Side-chain changes in a minibinder against Penicillium CutC

The target was the copper homeostasis protein cutC homolog from Penicillium.

Target sequence: MGLLLEIACFNEESAVNAAQGGADRIELCQDYQSGGLSPHPSVLQAVKSRVSIPVYVMIRPHSRDFCYDKDEFETMKATLQLMNNSGADGFVFGILHETPYQGGTDRNLWVDIARNKKLVQVAGGKPCTFHRAFDCIPESNWDTALEDIRECGFAAVLTSGGPSSTNAVDCMDGLADLVNRQSFNPESHPQAGRRALEVIVGGGVRSTNIGVLREKTLATNFHSSGLSSSSEIASITAVQDLKRALFYHL

Starting binder sequence: MTEEEKKKLLEEIKKKAEELNKEYEELEKKYPKEYKKDPEKFIKKIDDLIIKYKNFQRKVIDNVDDEDEFWPLRAALYKLQKLKNKL

The two are predicted to dock like this:
């Protein structure tokens, strides 16, 4: 089947609950209110001692934006190295480069190829996901951005299929197009060596919509928090419902 | 990398960006006349330039610490990609 359910976990207990609920992969981060920052290495170590599914670690030093100064980038590099040595199975990050735009108020955002590629290199062959910073990139730049992400060596991109703050269910046609265009086919790509880039569908993914998202987008990788309405700790039941809806959707 | 090697690399990047900008200007002058004449050939010229300068980018990107220093080449590539996208 090839289906994968990734759960964003903001604490150790959520990671354990997500694994018990049937998640295929953990995205471990910290600070739910900030949308997920780099966790402490002690949290990674604790999670790795308690779960057997892969644990990908967020590398994100602050929540202001995805453009970093030199000191912030050095911090990201050091954090990635530390988490790699602490047992991370993969990494999640996304660095943008902003250029001035003289004709209006629009931000002109692009993938920072050099810095993203350097972080992928520091990951030492472990898979890297470009996170929803992608959704901050103007849609007119997306074709370029996807090529840049692939060139950096990312295994996957996490997107809602629309601008930041959109939900995946509102962008299903765009997501289906992205999934179709990112499929690897050596016969269809005469420039040999072009990497496949997996599309991970995220943004408001719930048990009530994940099946329709799978059907309409043909994506195989899905990302959710597994939170119930009453808690910041992922619920085993909520993750079970996501897994059931994803795998047994009719 | 020494400071002198880095300076030489950045000058080479700037030179390549200037070369690509000149190629872009020549293509822009010929559009839409040459595109209407032979669309596949015109697109092939664009693709060949993209490949050539992306290969250069791939060759040198690991030695660039600051995206602003690299941006002239990327901007030239993006202009060429935008021309292709409107075809």
């Amino acid at each position: 089947m090839g289906l994968l359910l990734e759960i964003a976990c903001f604490n150790e207990e959520s990671a354990v609950n997500a694994a018990q609920g049937g998640a295929d992969r953990i995205e471990l981060c910290q600070d739910y209110q900030s949308g997920g920052l780099s966790p402490h290495p002690s949290v990674l170590q604790a999670v790795k001692s308690r779960v057997s599914i892969p644990v990908y670690v967020m590398i994100r030093p602050h929540s202001r934006d995805f453009c970093y100064d030199k000191d912030e980038f050095e911090t990201m590099k050091a954090t990635l190295q530390l988490m790699n040595n602490s047992g991370a199975d993969g990494f999640v990050f996304g660095i943008l480069h902003e250029t001035p735009y003289q004709g209006g108020t629009d931000r002109n955002l692009w993938v920072d190829i050099a810095r993203n590629k350097k972080l992928v290199q520091v990951a030492g062959g472990k898979p890297c996901t470009f996170h929803r910073a992608f959704d901050c990139i103007p849609e007119s730049n997306w074709d370029t951005a996807l090529e840049d992400i692939r060139e950096c060596g990312f295994a996957a991109v996490l997107t809602s299929g629309g601008p930041s703050s959109t939900n995946a269910v509102d962008c299903m046609d765009g997501l289906a197009d992205l999934v179709n265009r990112q499929s690897f086919n050596p016969e269809s790509h005469p420039q040999a060596g072009r990497r496949a880039l997996e599309v991970i569908v995220g943004g408001g993914v719930r048990s009530t919509n994940i099946g329709v998202l799978r059907e309409k987008t043909l994506a195989t990788n899905f990302h959710s928090s597994g939170l119930s309405s009453s808690s910041e700790i992922a619920s085993i039941t909520a993750v079970q419902d996501l897994k059931r809806a994803l795998f047994y959707h009719l | 990398m020494t400071e002198e090697e880095k300076k030489k690399l950045l000058e080479e990047i700037k030179k390549k960006a200037e070369e690509l900008n000149k190629e872009y200007e020549e293509l822009e002058k010929k559009y839409p006349k040459e595109y209407k004449k032979d669309p596949e050939k015109f697109i092939k010229k664009i693709d060949d330039l993209i490949i050539k300068y992306k290969n250069f980018q791939r060759k040198v990107i690991d030695n660039v610490d600051d995206e602003d220093e690299f941006w002239p080449l990327r901007a030239a590539l993006y202009k060429l990609q935008k021309l292709k996208n409107k075809l």

All structures and effects on binding were computed with a model rather than measured.

The first design made the change R74L in binder helix 4. Arg74 had formed a salt bridge with target Asp148, hydrogen-bonded to the backbone of target Val111 and rested against target Ile113. The design ranked far worse than the start, which remained the baseline. The binder could no longer be placed reliably, probably because leucine can replace neither polar interaction.

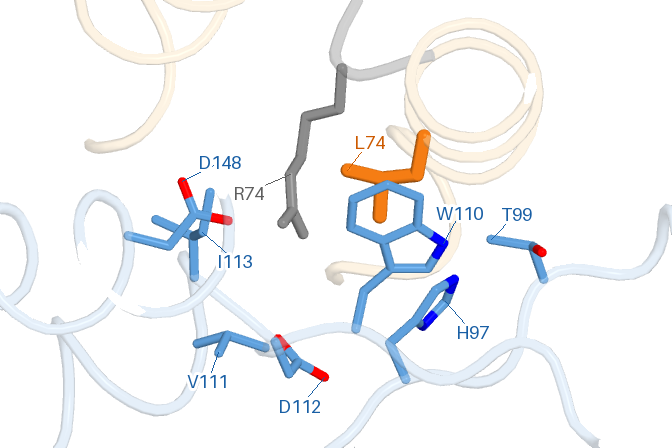
R74L, with the old side chain in gray, the new one in orange and target residues, including Val111, Ile113 and Asp148, in blue. Throughout, dashed lines are the polar contacts of just the one model drawn; the text goes by what most predictions agree on, which may be fewer bonds.

L77Y, on the same helix, replaced a leucine that had no consistent contact with the target. It was predicted to improve binding and became the baseline. Tyr77 reached target Thr144, while binder Lys54 and Phe70 settled against target Glu147 and Ile113, respectively. The added packing apparently outweighed the loss of hydrogen bonds from binder Asp68 to target His97 and from binder Arg74 to target Val111.

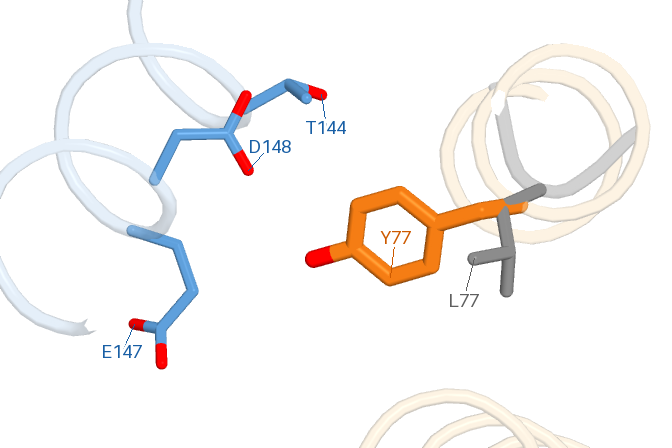
L77Y beside target Thr144, Glu147 and Asp148.

E67D+N85E altered both ends of helix 4. Glu67 had lain against target His97 and the similarly charged Asp112, while Asn85 had only grazed target Asp143. Predicted affinity decreased. Asp67 kept the same neighbors, Glu85 put a negative charge near Asp143, and the packing gained with L77Y disappeared. Added repulsion was a plausible cause, although the two changes could not be separated.

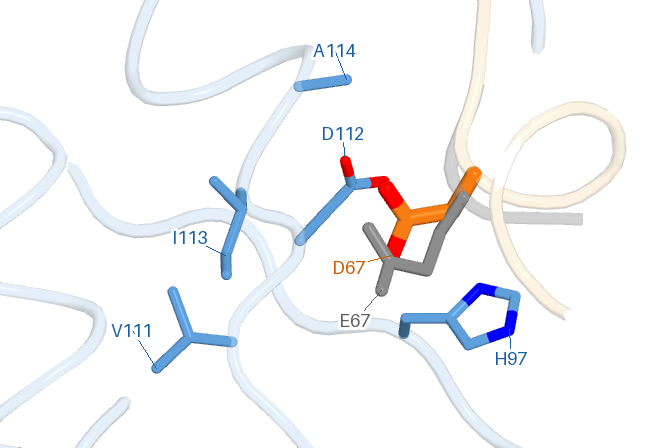
E67D with target His97, Asp112 and nearby residues.

Next came I61V+R74M. Ile61, in binder helix 3, had nestled against target Ile113, Ala114 and Lys117, and Arg74 had engaged target Ile113 and Asp148. Predicted binding was far weaker, with no dependable bound arrangement. Methionine, like leucine, cannot form the salt bridge, which may explain the result, but the smaller valine could also have contributed.

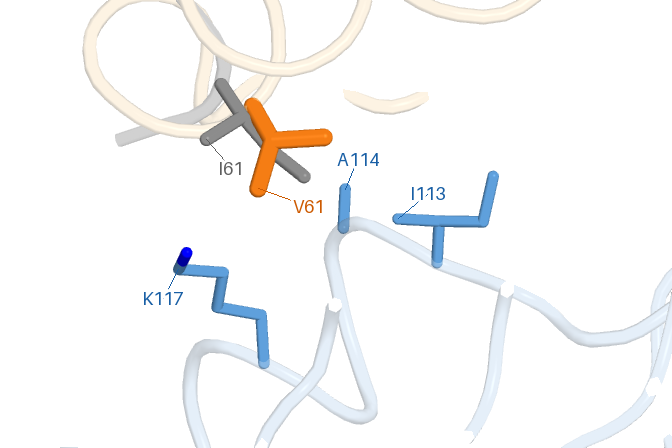
I61V facing target Ile113, Ala114 and Lys117.

I61M+N85M replaced the same isoleucine, along with the asparagine at the edge of target Asp143. This design ranked far worse, and the model found no convincing complex. Since Ile61 had been much more involved than Asn85, a poor fit of flexible methionine at position 61 seemed the likelier cause, though neither change was tested alone.

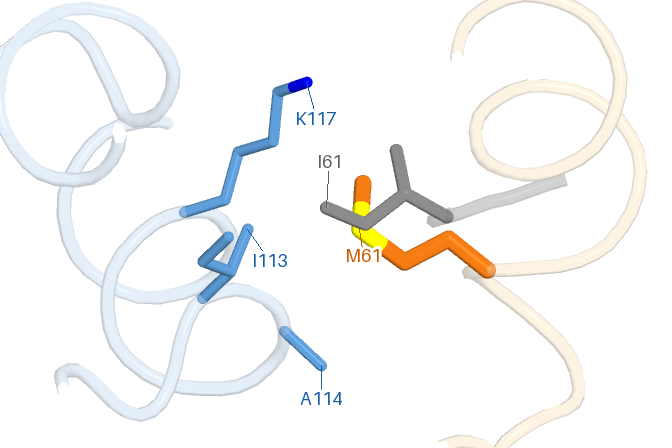
I61M with target Ile113, Ala114 and Lys117.

D62E lengthened a helix 3 aspartate that hydrogen-bonded to target Gln121. The change was predicted to impair binding. Glu62 kept that bond, and other hydrogen bonds appeared elsewhere, so the contacts did not explain the decline.

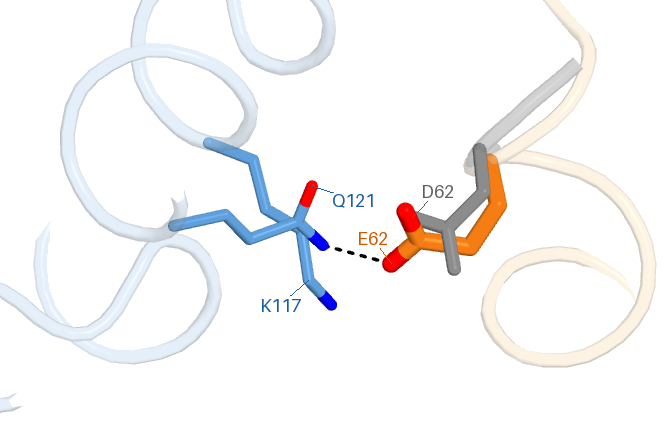
D62E near target Lys117 and Gln121.

R58K exchanged one positive residue for another in helix 3, where Arg58 had leaned on target Glu151 and formed a salt bridge with it. Predicted affinity fell. Lys58 found no lasting partner, suggesting that the interaction depended on arginine's reach or its broad guanidinium group as well as its charge.

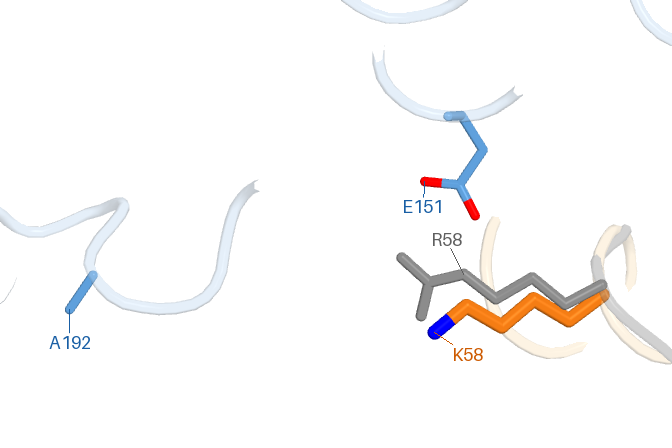
R58K with target Glu151 and Ala192.

I51A trimmed a helix 3 side chain that touched target His189. It was predicted to be harmless, ranking about level with the baseline, and was not kept. Ala51 lost the contact, which therefore seemed to contribute little.

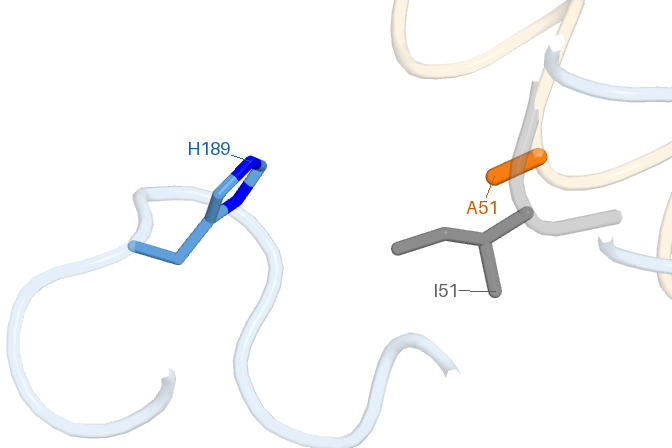
I51A opposite target His189.

K45I+E67D combined a change at helix 3 Lys45, which had no regular target partner, with shortening of Glu67 beside target His97 and Asp112. The pair ranked worse. Ile45 also stayed out of contact. Asp67 gained hydrogen bonds to the target backbone at Ile113 and Ala114 but remained near Asp112, and binder Phe70 lost its packing on Ile113. Both designs containing E67D had now declined, casting suspicion on the aspartate without isolating it.

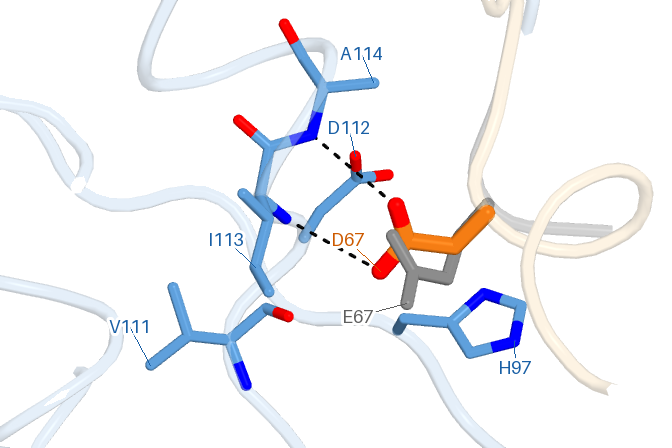
E67D alongside target His97, Asp112, Ile113 and Ala114.

R58Q+D62S neutralized the binder residues that engaged target Glu151 and Gln121. Predicted affinity decreased sharply, and the binder's placement became uncertain. Glutamine cannot make a salt bridge and serine has less reach than aspartate, so either or both may have loosened helix 3's hold.

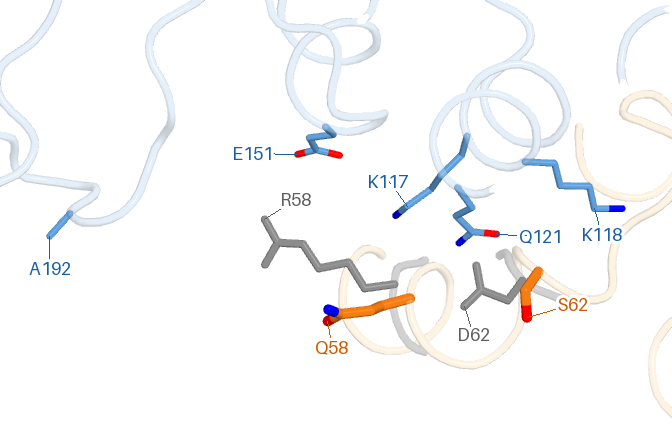
R58Q+D62S with target Lys117, Gln121, Glu151 and their neighbors.

I61W put a large aromatic residue where isoleucine had met target Ile113, Ala114 and Lys117. Predicted binding was weaker. Trp61 still touched Ile113 and Lys117 but traded Ala114 for target Glu151, and binder Tyr77 came away from target Thr144. Together with the valine and methionine designs, this suggested a patch sensitive to shape as well as hydrophobicity.

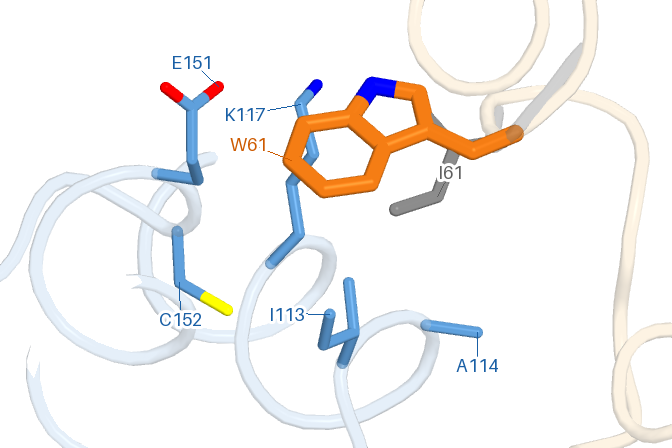
I61W among target Ile113, Ala114, Lys117 and Glu151.

Y78E replaced a helix 4 tyrosine that lay against target Trp110 and Thr144. The change was predicted to be very harmful, leaving no well-defined binding mode. It probably removed useful ring packing while bringing a negative charge toward target Asp148.

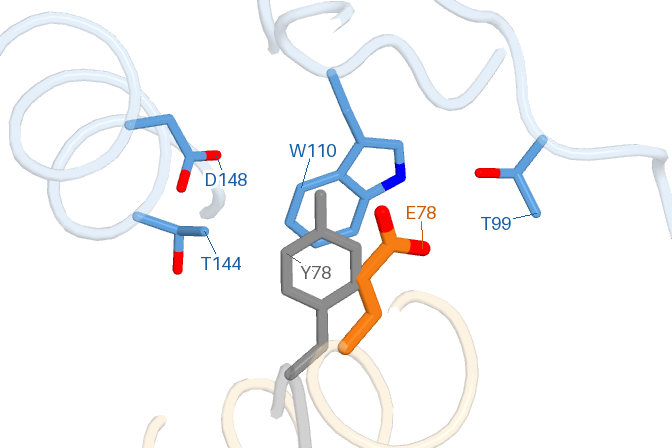
Y78E with target Thr99, Trp110, Thr144 and Asp148.

Y77K changed the neighboring binder tyrosine, which rested on target Thr144. The design ranked worse. Lys77 made no persistent contact despite the acidic target residues nearby, and binder Lys54 and Phe70 lost their packing. As with the original leucine, the absence of a ring seemed to leave the helix less well seated.

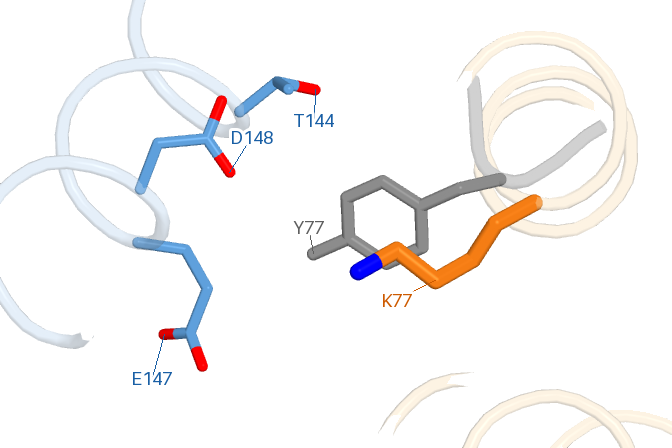
Y77K near target Thr144, Glu147 and Asp148.

E67P placed proline at the start of helix 4, where glutamate had touched target His97 and the negatively charged Asp112. Predicted affinity increased, making L77Y+E67P the baseline. Pro67 kept both contacts without the charge conflict. Hydrogen bonds also formed from the binder's Asp65 backbone, Asp68 and Tyr78 to target Arg115, His97 and Asp148, respectively. Relief of repulsion, which aspartate had not offered, was a likely reason, and proline is often well suited to a helix's first turn.

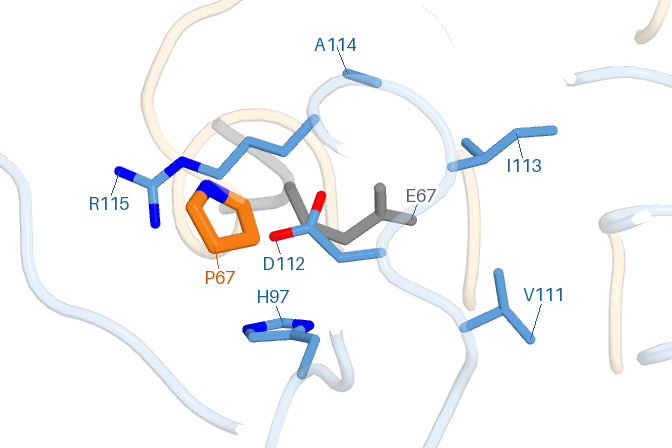
E67P with target His97, Asp112, Arg115 and adjacent residues.

Q81K+N85K added positive charges toward the end of helix 4, where Gln81 and Asn85 had only brushed target Thr144 and Asp143. Predicted binding was stronger, and both changes joined the baseline. Lys81 formed a salt bridge with target Glu147, which lost its bridge to binder Lys54 and gained a hydrogen bond from binder Tyr77. Lys85 merely skimmed target Ser140 and Asp143. Farther away, binder Asp62 paired with target Lys117, and binder Pro67 met target Arg115. A better charge match to this acidic target helix probably helped, but neither lysine could be credited alone.

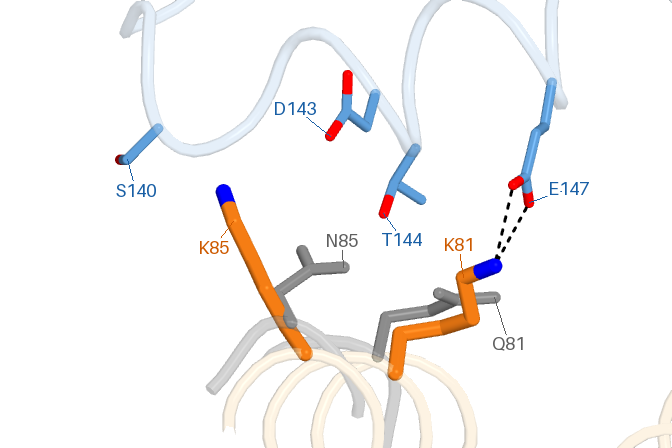
Q81K+N85K facing target Ser140, Asp143, Thr144 and Glu147.

K82R changed a helix 4 lysine with no stable target contact. Predicted affinity was essentially unchanged, and the baseline stood. Arg82 made only glancing contact with target Asn108, Trp110 and Asn141, apparently too little to matter.

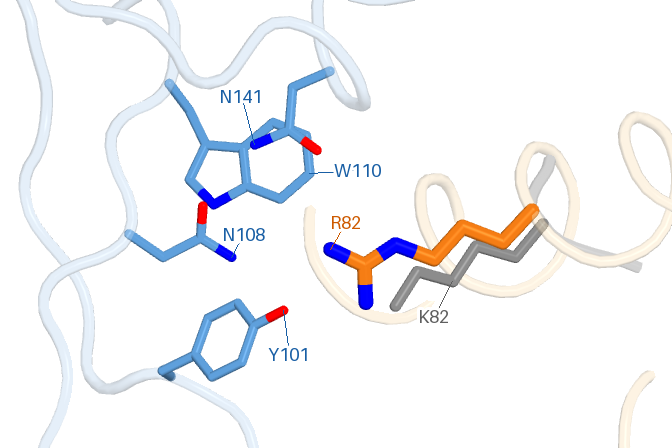
K82R near target Asn108, Trp110 and Asn141.

D62G removed the binder side chain that now engaged both Lys117 and Gln121 of the target. It ranked far worse. Gly62 retained neither the salt bridge nor the hydrogen bond, the likely cause of the drop, and glycine may also have destabilized helix 3.

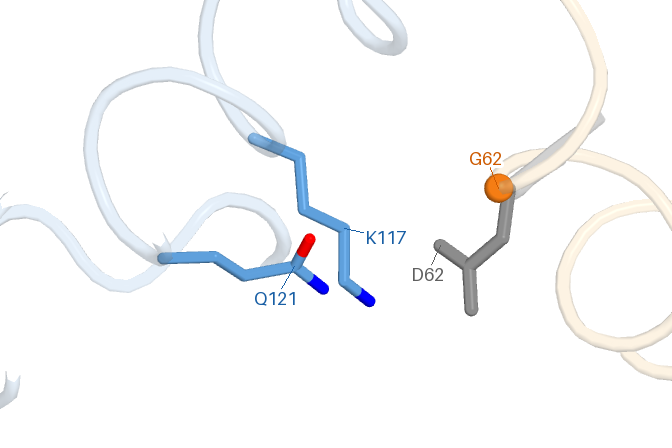
D62G opposite target Lys117 and Gln121.

The best design overall was E67P+L77Y+Q81K+N85K, which ranked far better than the start and had a confidently predicted interface.

Final binder sequence: MTEEEKKKLLEEIKKKAEELNKEYEELEKKYPKEYKKDPEKFIKKIDDLIIKYKNFQRKVIDNVDDPDEFWPLRAAYYKLKKLKKKL

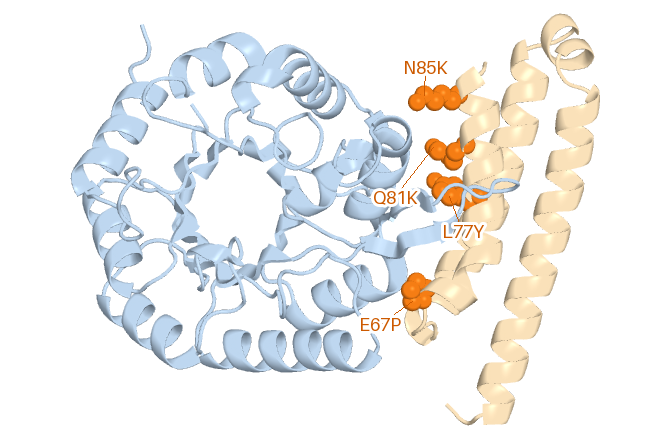
The final complex, with the target in pale blue, the binder in pale orange and side chains that differ from the start as orange spheres.

On binder helix 3, the predictions favored isoleucine at 61 against target Ile113, Ala114 and Lys117, and aspartate at 62 for target Lys117 and Gln121. Arginine was preferred to lysine at 58, although its bridge to target Glu151 was not among the final contacts. On helix 4, they favored proline at 67 beside target Asp112, arginine at 74 for target Asp148, tyrosines at 77 and 78 near target Glu147, Thr144 and Trp110, and the lysine pair at 81 and 85 along the target's acidic helix. Binder Val64, Asp68, Phe70 and Trp71 also contacted the target but were never varied, while positions 51 and 82 tolerated the changes tried.

The predictions argued against replacing Arg74 with a hydrophobic residue, giving up either tyrosine, or placing acids near the target's acidic residues. Even the conservative R58K and D62E were predicted to be harmful, so side-chain length and shape appeared to matter alongside charge.